Reshaping a minibinder for a Planctomycetota ACB domain-containing protein

The starting design is an 88-residue minibinder whose three helices lie against a largely helical target, an ACB domain-containing protein from Planctomycetota. All structures and binding outcomes here are predicted rather than measured.

Target sequence: MSTIESRAKFIQAAKKLMADWQQAQEEWRDDNCRQFDKKYMAPLESSIRSAALAMERMQTILESAQQDCADSTGS

Starting design: DDPEDLIKLISSIEIIIEEAAKNGKINPKLAEKALELVEEAFSNLAKALEKSSSKDEKSKKKAKKKIKKNAIELKTALSDFFEAISKQ

A model of the two together, with the target as the first chain:
Amino acid sequence: MSTIESRAKFIQAAKKLMADWQQAQEEWRDDNCRQFDKKYMAPLESSIRSAALAMERMQTILESAQQDCADSTGS
Amino acid sequence: DDPEDLIKLISSIEIIIEEAAKNGKINPKLAEKALELVEEAFSNLAKALEKSSSKDEKSKKKAKKKIKKNAIELKTALSDFFEAISKQ
Repeated sequence: MSTIESRAKFIQAAKKLMADWQQAQEEWRDDNCRQFDKKYMAPLESSIRSAALAMERMQTILESAQQDCADSTGS
Repeated sequence: DDPEDLIKLISSIEIIIEEAAKNGKINPKLAEKALELVEEAFSNLAKALEKSSSKDEKSKKKAKKKIKKNAIELKTALSDFFEAISKQ
């Protein structure tokens, strides 16, 4: 699996996690759920987003290395 | 505090990825550690969810089950990403 494919898979899983959590909040509608969301799930989403950005940076670095190799072998 | 610990564990993954990006390759031991931190973070999240009181225990249990399933998918995707880098 390529870095492009695996990063896309990570983003899709993150979106599914957040969508499933939003749906769970529709069913678990008490103050304890709201506190859990604020305390745990909101910060988690921010951290996952940061990890996805780091994956994108690594992907860009790899693309630059590949481009340099292509230029070297070009005729 | 449990919320700060979870944030720190997930944020460590960002740091490990950024270091790998600077070096142009990934250290297999750091990659394994990052996956362990992800698993630990979601395990702690599930424990915190279970300890939360709920008027509807069925809905809470359902939410916990979905969080665990989605955590496995996130960990698997991260592992695939690290493996793809290692093959570069």

Binder helix 1 follows the target from Tyr40 to Met58. Helix 2 and the following loop meet target Trp28, Phe36 and Tyr40, while helix 3 runs past target Leu17 and Phe10 toward the target's N terminus. Each variant makes swaps in the parent sequence, the best binder so far, and only an improvement replaces that parent.

Q: Does the Ile17Leu, Leu45Phe variant bind more tightly or more loosely than the parent sequence?

A: Far more loosely, by prediction. Binder Ile17 rests on target Ala54 and Met55, whereas leucine finds no lasting partner. At binder position 45, phenylalanine keeps target Phe36 and Met41 but loses Tyr40. The ring may fit poorly there, though neither swap is tested alone.

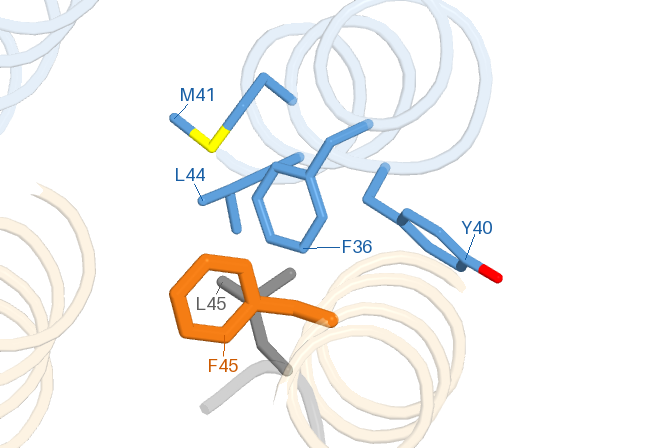
Leu45Phe beside target Phe36, Tyr40 and Met41, with the old side chain gray, the new one orange and target residues blue. These views use one predicted model apiece and draw its polar contacts as dashes; some don't hold up in repeat predictions, and the text doesn't count them.

Q: Following Ala20Val and Ser86Asn, how does the binder compare with the parent sequence?

A: It is predicted to bind better, and both swaps carry forward. In helix 1, binder Ala20 only grazes target Met58, while valine reaches Met58, Ile61 and Leu62. Binder position 86 has no stable contact before or after, so fuller coverage of this hydrophobic patch is the likelier explanation.

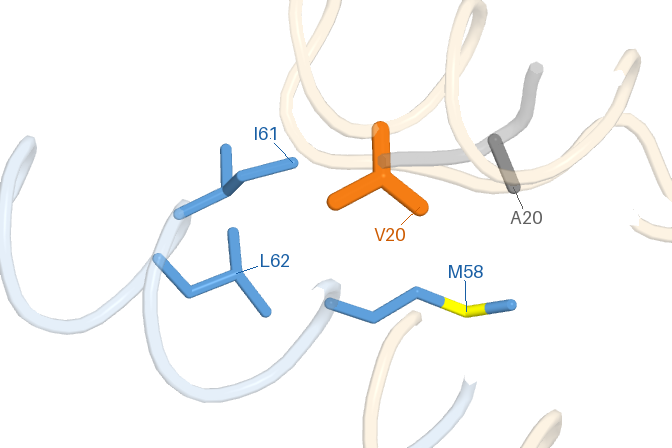
Ala20Val beside target Met58, Ile61 and Leu62.

Q: If the binder carried Ile17Leu and Gln88His, would binding get stronger?

A: Yes, predicted binding strengthens, and both swaps are kept. Binder position 17 trades target Ala54 for Arg57 while retaining Met58. At the binder's tail, histidine turns glancing contacts into packing against target Leu62 and Gln66, with a hydrogen bond to the latter. The earlier setback involving Ile17Leu may therefore reflect its companion swap or its different surroundings.

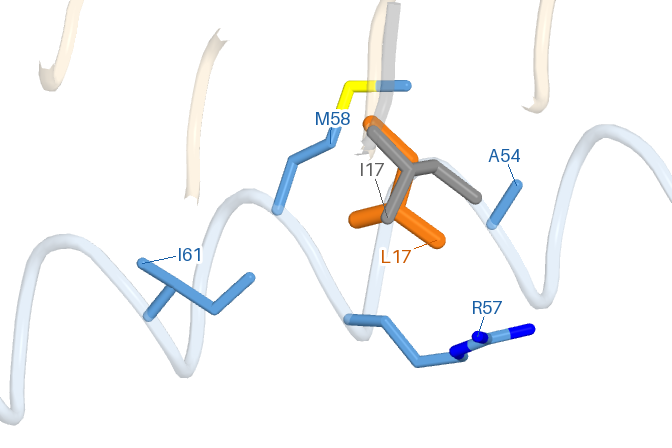
Ile17Leu beside target Ala54, Arg57 and Met58.

Q: Is binding tighter or looser with Ala48Ile and Asn70Val?

A: Looser, according to the prediction. Binder Ile48 adds target Phe36 to its Tyr40 contact. In helix 3, Val70 keeps target Leu17, exchanges Lys16 for Ala13 and gives up a hydrogen bond to Asp20. Nearby salt bridges also rearrange, and these mixed changes leave the cause unclear.

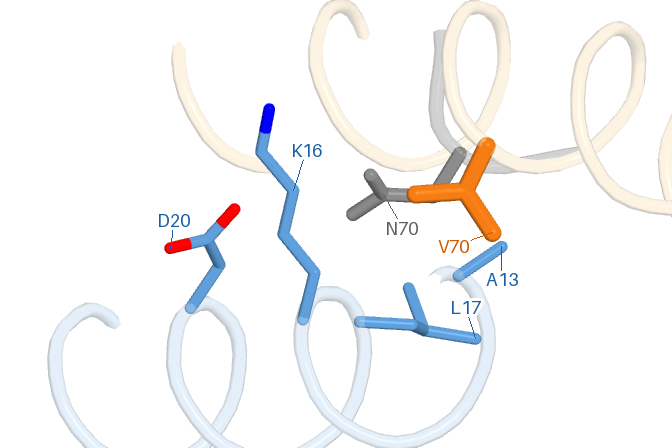
Asn70Val beside target Ala13, Lys16, Leu17 and Asp20.

Q: How does a variant with Ser54Val, Ser59Leu and Ile67Phe compare?

A: Its computed binding is much worse. Binder Phe67 reaches beyond target Trp21 to Leu17, Phe36 and Met41, and binder Leu59 keeps the same partners. In the loop, however, Val54 cannot make serine's hydrogen bond to target Trp28, and binder Ser52 and Lys60 leave that ring too. Disturbing the loop may outweigh the added packing.

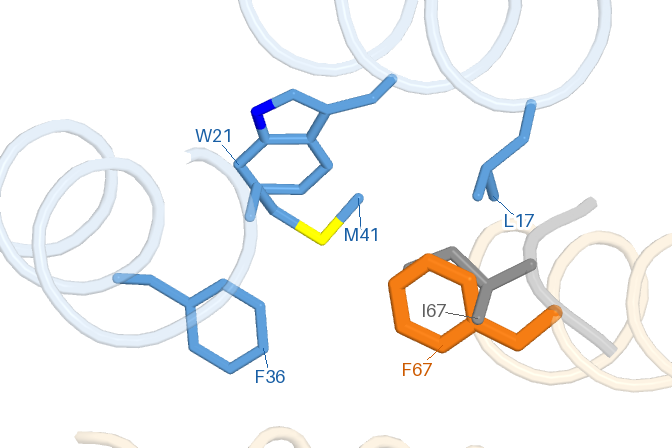
Ile67Phe beside target Leu17, Trp21, Phe36 and Met41.

Q: Would Leu17Phe, Leu45Gln and Leu78Val strengthen binding?

A: No, it is expected to weaken sharply. The original leucines, one per helix, cover target residues including Met58, Phe36 and Phe10, respectively. The variant cannot be placed reliably, so its contacts are unknown. Putting polar glutamine against an aromatic patch is one plausible cost.

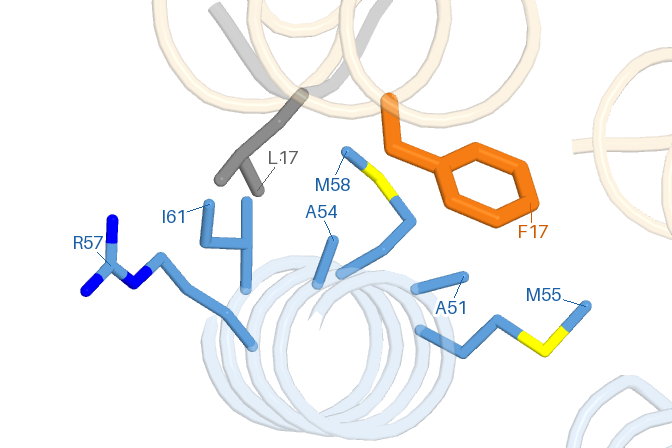
Leu17Phe beside target Ala54, Met55, Arg57 and Met58.

Q: Does the Leu6Ile, Ser53Asn variant hold the target more tightly or more loosely?

A: More loosely, as modelled. Binder Leu6 spans target Pro43, Leu44 and Ser47, but isoleucine, which branches closer to the backbone, retains only Leu44. Binder position 53 keeps its backbone hydrogen bond to target Asn32, suggesting that the lost packing matters more.

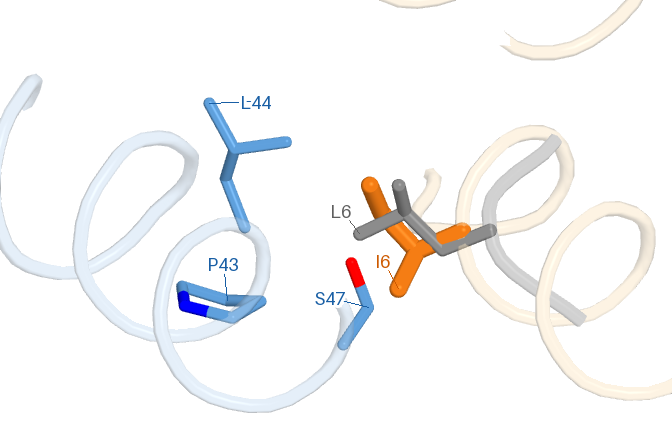
Leu6Ile beside target Pro43, Leu44 and Ser47.

Q: After Ile67Ser, Ala77Gln and Phe81Glu, how does the binder fare?

A: Predicted binding is far worse, with no dependable arrangement of the complex. In the parent's helix 3, Ile67 meets target Trp21, Ala77 meets target Lys9 and Phe10, and Phe81 nestles among target Thr3, Ser6, Arg7, Met55 and Met58. Polar replacements probably sacrifice hydrophobic packing, and burying glutamate's charge would be costly.

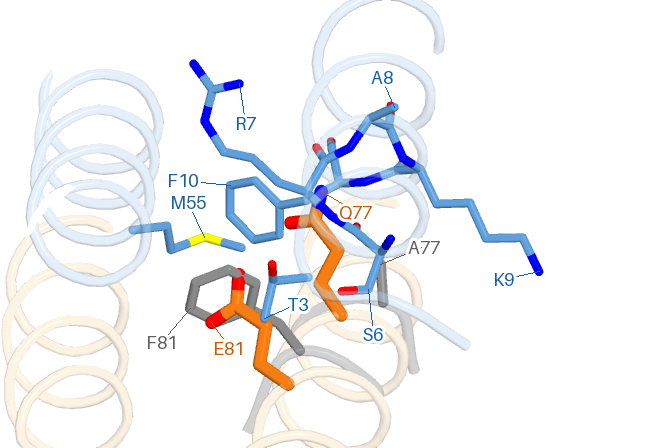
Phe81Glu and Ala77Gln, overlaid on the parent's pose, near target Thr3, Arg7, Lys9, Phe10 and Met55.

Q: If the binder carried Val20Ala, Leu49Pro and Lys66Gln, would it bind more strongly?

A: No, the prediction is much weaker binding. The original side chains touch target Met58 and Ile61, Trp28 and Phe36, and Asp20, respectively. No trustworthy pose shows what replaces these contacts, but alanine shortens the binder's reach and proline may disrupt helix 2.

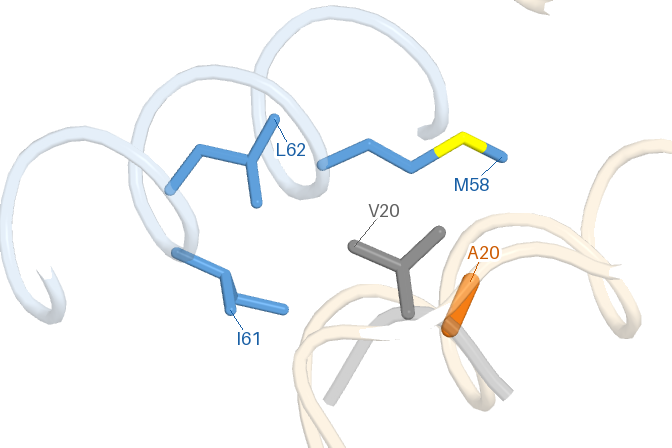
Val20Ala, overlaid on the parent's pose, near target Met58, Ile61 and Leu62.

Q: Do Leu74Phe and Phe81Leu tighten or loosen binding?

A: They loosen it greatly in the model. Binder position 74 keeps target Phe10 but trades Ala13 and Ala14 for Ile48, while binder position 81 loses target Thr3 and Arg7. Both side chains remain hydrophobic, so shape appears to matter as well.

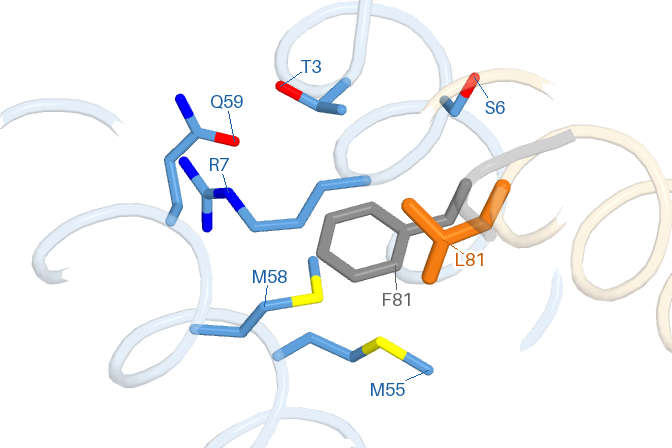
Phe81Leu beside target Thr3, Ser6, Arg7, Met55 and Met58.

Q: Following Ala63Ile, Ile67Phe and Asn70Ala, how does binding compare?

A: It is predicted to improve, and all three swaps join the parent sequence. Binder Ile63 settles against target Ala24 and Trp28, where alanine offered little contact. Binder Phe67 exchanges target Trp21 for Leu17, Phe36 and Met41. Binder Ala70 stays on target Leu17 but loses the hydrogen bond to Asp20, which now forms a salt bridge with binder Lys66. Better hydrophobic filling probably helps, though no single swap can claim the gain.

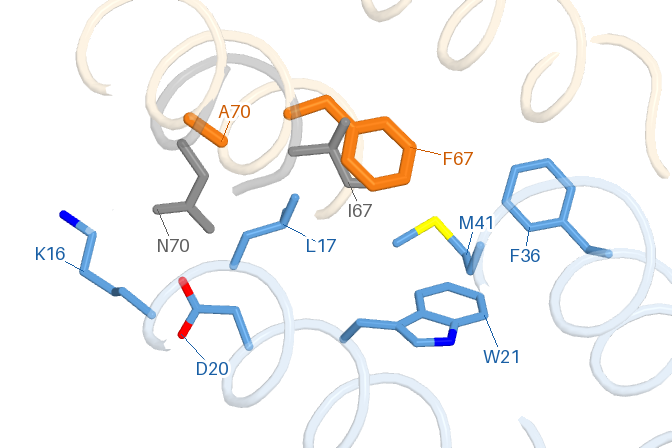
Ile67Phe and Asn70Ala beside target Leu17, Asp20, Trp21, Phe36 and Met41.

Q: Would Asp2Phe and Ser52Thr make binding stronger?

A: No, computed binding stays about the same. Binder Phe2 reaches target Tyr40 and Leu44, where aspartate had no steady partner, and binder Thr52 firms up a faint contact with target Trp28 and adds Asn32. The salt bridge to target Asp20 disappears, possibly offsetting these gains.

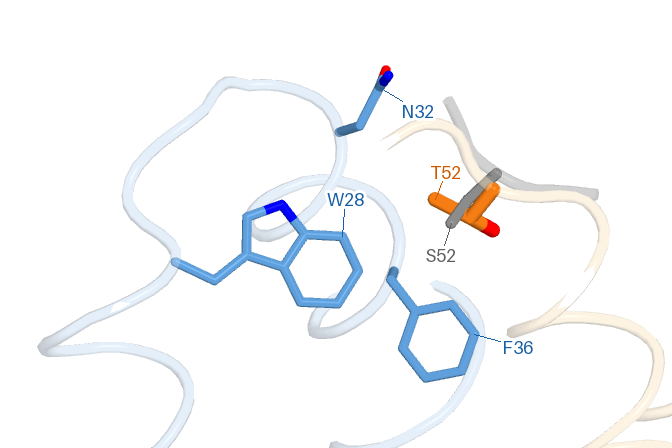
Ser52Thr beside target Trp28, Asn32 and Phe36.

Q: Does the Leu17Tyr, Val20Trp, Ile63Trp variant bind more tightly or more loosely?

A: Far more loosely, the prediction says. Binder Tyr17 and Trp20 both lean on target Met58 and Ile61, while binder Trp63 leaves target Trp28 for Asp20 and Trp21. Binder Leu45 also loses target Phe36, suggesting that the bulky rings unsettle packing elsewhere.

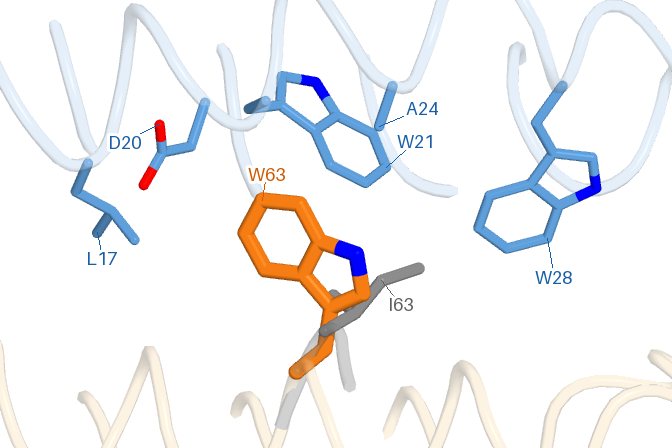
Ile63Trp beside target Asp20, Trp21, Ala24 and Trp28.

Q: With Asp2Phe and Pro3Met, how does the binder compare with its parent?

A: It is expected to bind comparably, so the parent stays. Binder Phe2 again finds target Tyr40 and Leu44, and binder Met3 rests against target Pro43, which proline only brushed. The contacts do not explain why this extra packing brings no benefit.

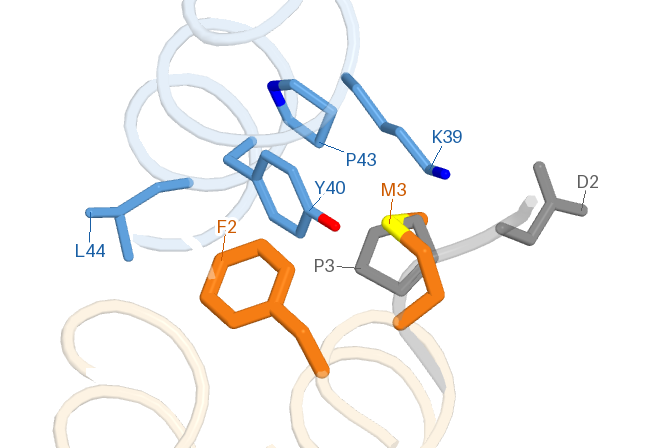
Asp2Phe and Pro3Met near target Tyr40, Pro43 and Leu44, with the parent overlaid on the variant's pose.

Q: If the binder carried Ser53Lys and Lys87Asn, would binding strengthen?

A: No, modelled binding hardly changes. Binder Lys53 turns a fleeting contact with target Asn32 into a backbone hydrogen bond, which needs no particular side chain. Binder position 87 has no lasting partner in either form.

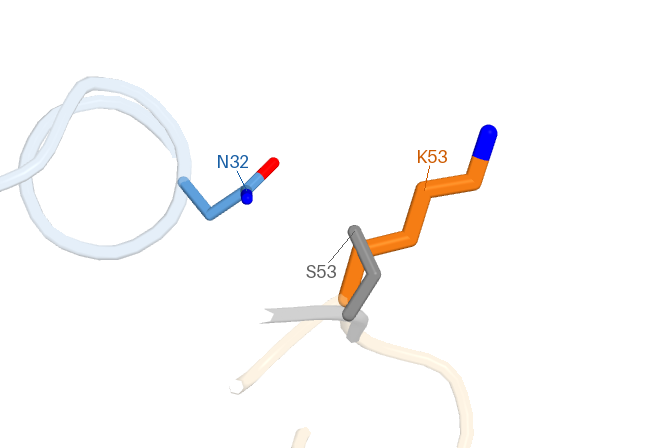
Ser53Lys beside target Asn32.

Q: Is the Ala21Pro, Ser54Val variant a tighter or a looser binder?

A: A much looser one, by prediction. Binder Pro21 makes firmer contact with target Ile61 but may strain helix 1. Binder Val54 replaces hydrogen bonds to target Asp30 and Asn32 with packing against Trp28 and Asn32. Either swap could be responsible.

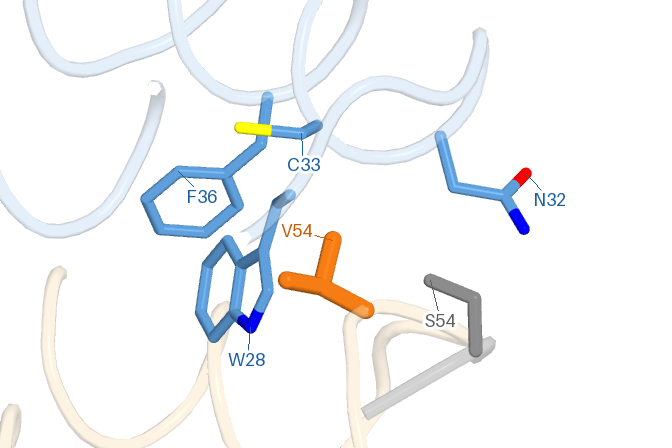
Ser54Val near target Trp28, Asn32 and Phe36, with the parent overlaid on the variant's pose.

The best design overall carries Ile17Leu, Ala20Val, Ala63Ile, Ile67Phe, Asn70Ala, Ser86Asn and Gln88His. It is predicted to bind far better than the start, with a confidently modelled interface.

Final design: DDPEDLIKLISSIEIILEEVAKNGKINPKLAEKALELVEEAFSNLAKALEKSSSKDEKSKKKIKKKFKKAAIELKTALSDFFEAINKH

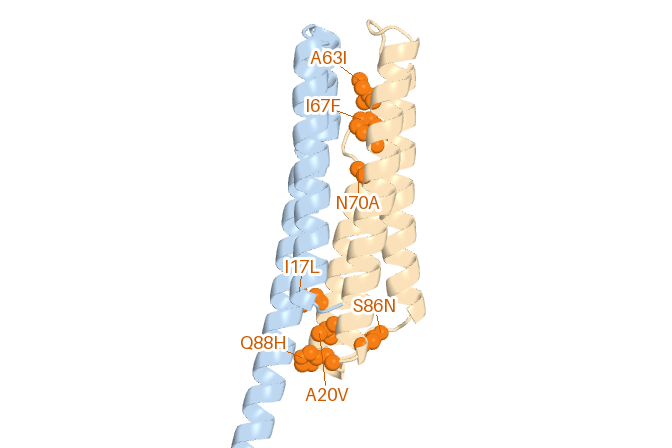
The final complex, with the target pale blue, the binder pale orange and side chains that differ from the start as orange spheres.

The predictions favor closely fitted hydrophobic side chains on all three binder helices, although grouped swaps leave individual contributions uncertain. On helix 1, Leu6 covers target Pro43 and Leu44, while binder Leu17 and Val20 share target Met58. On helix 2, Leu45 and Leu49 meet the aromatic patch around target Phe36. Helix 3 supplies Ile63 for target Trp28, aromatic Phe67 and small Ala70 for target Leu17, Leu74 and Leu78 for target Phe10, and Phe81 for target Met55 and Met58.

Around this core, the favored design pairs binder Ser54 with target Asp30 and Asn32, binder Lys66 with target Asp20, and binder His88 with target Gln66. Extra packing at the binder's N terminus offers no clear gain. The predictions argue against prolines within helices, polar replacements in the hydrophobic core, valine at binder position 54, and loading binder positions 17, 20 and 63 with large rings.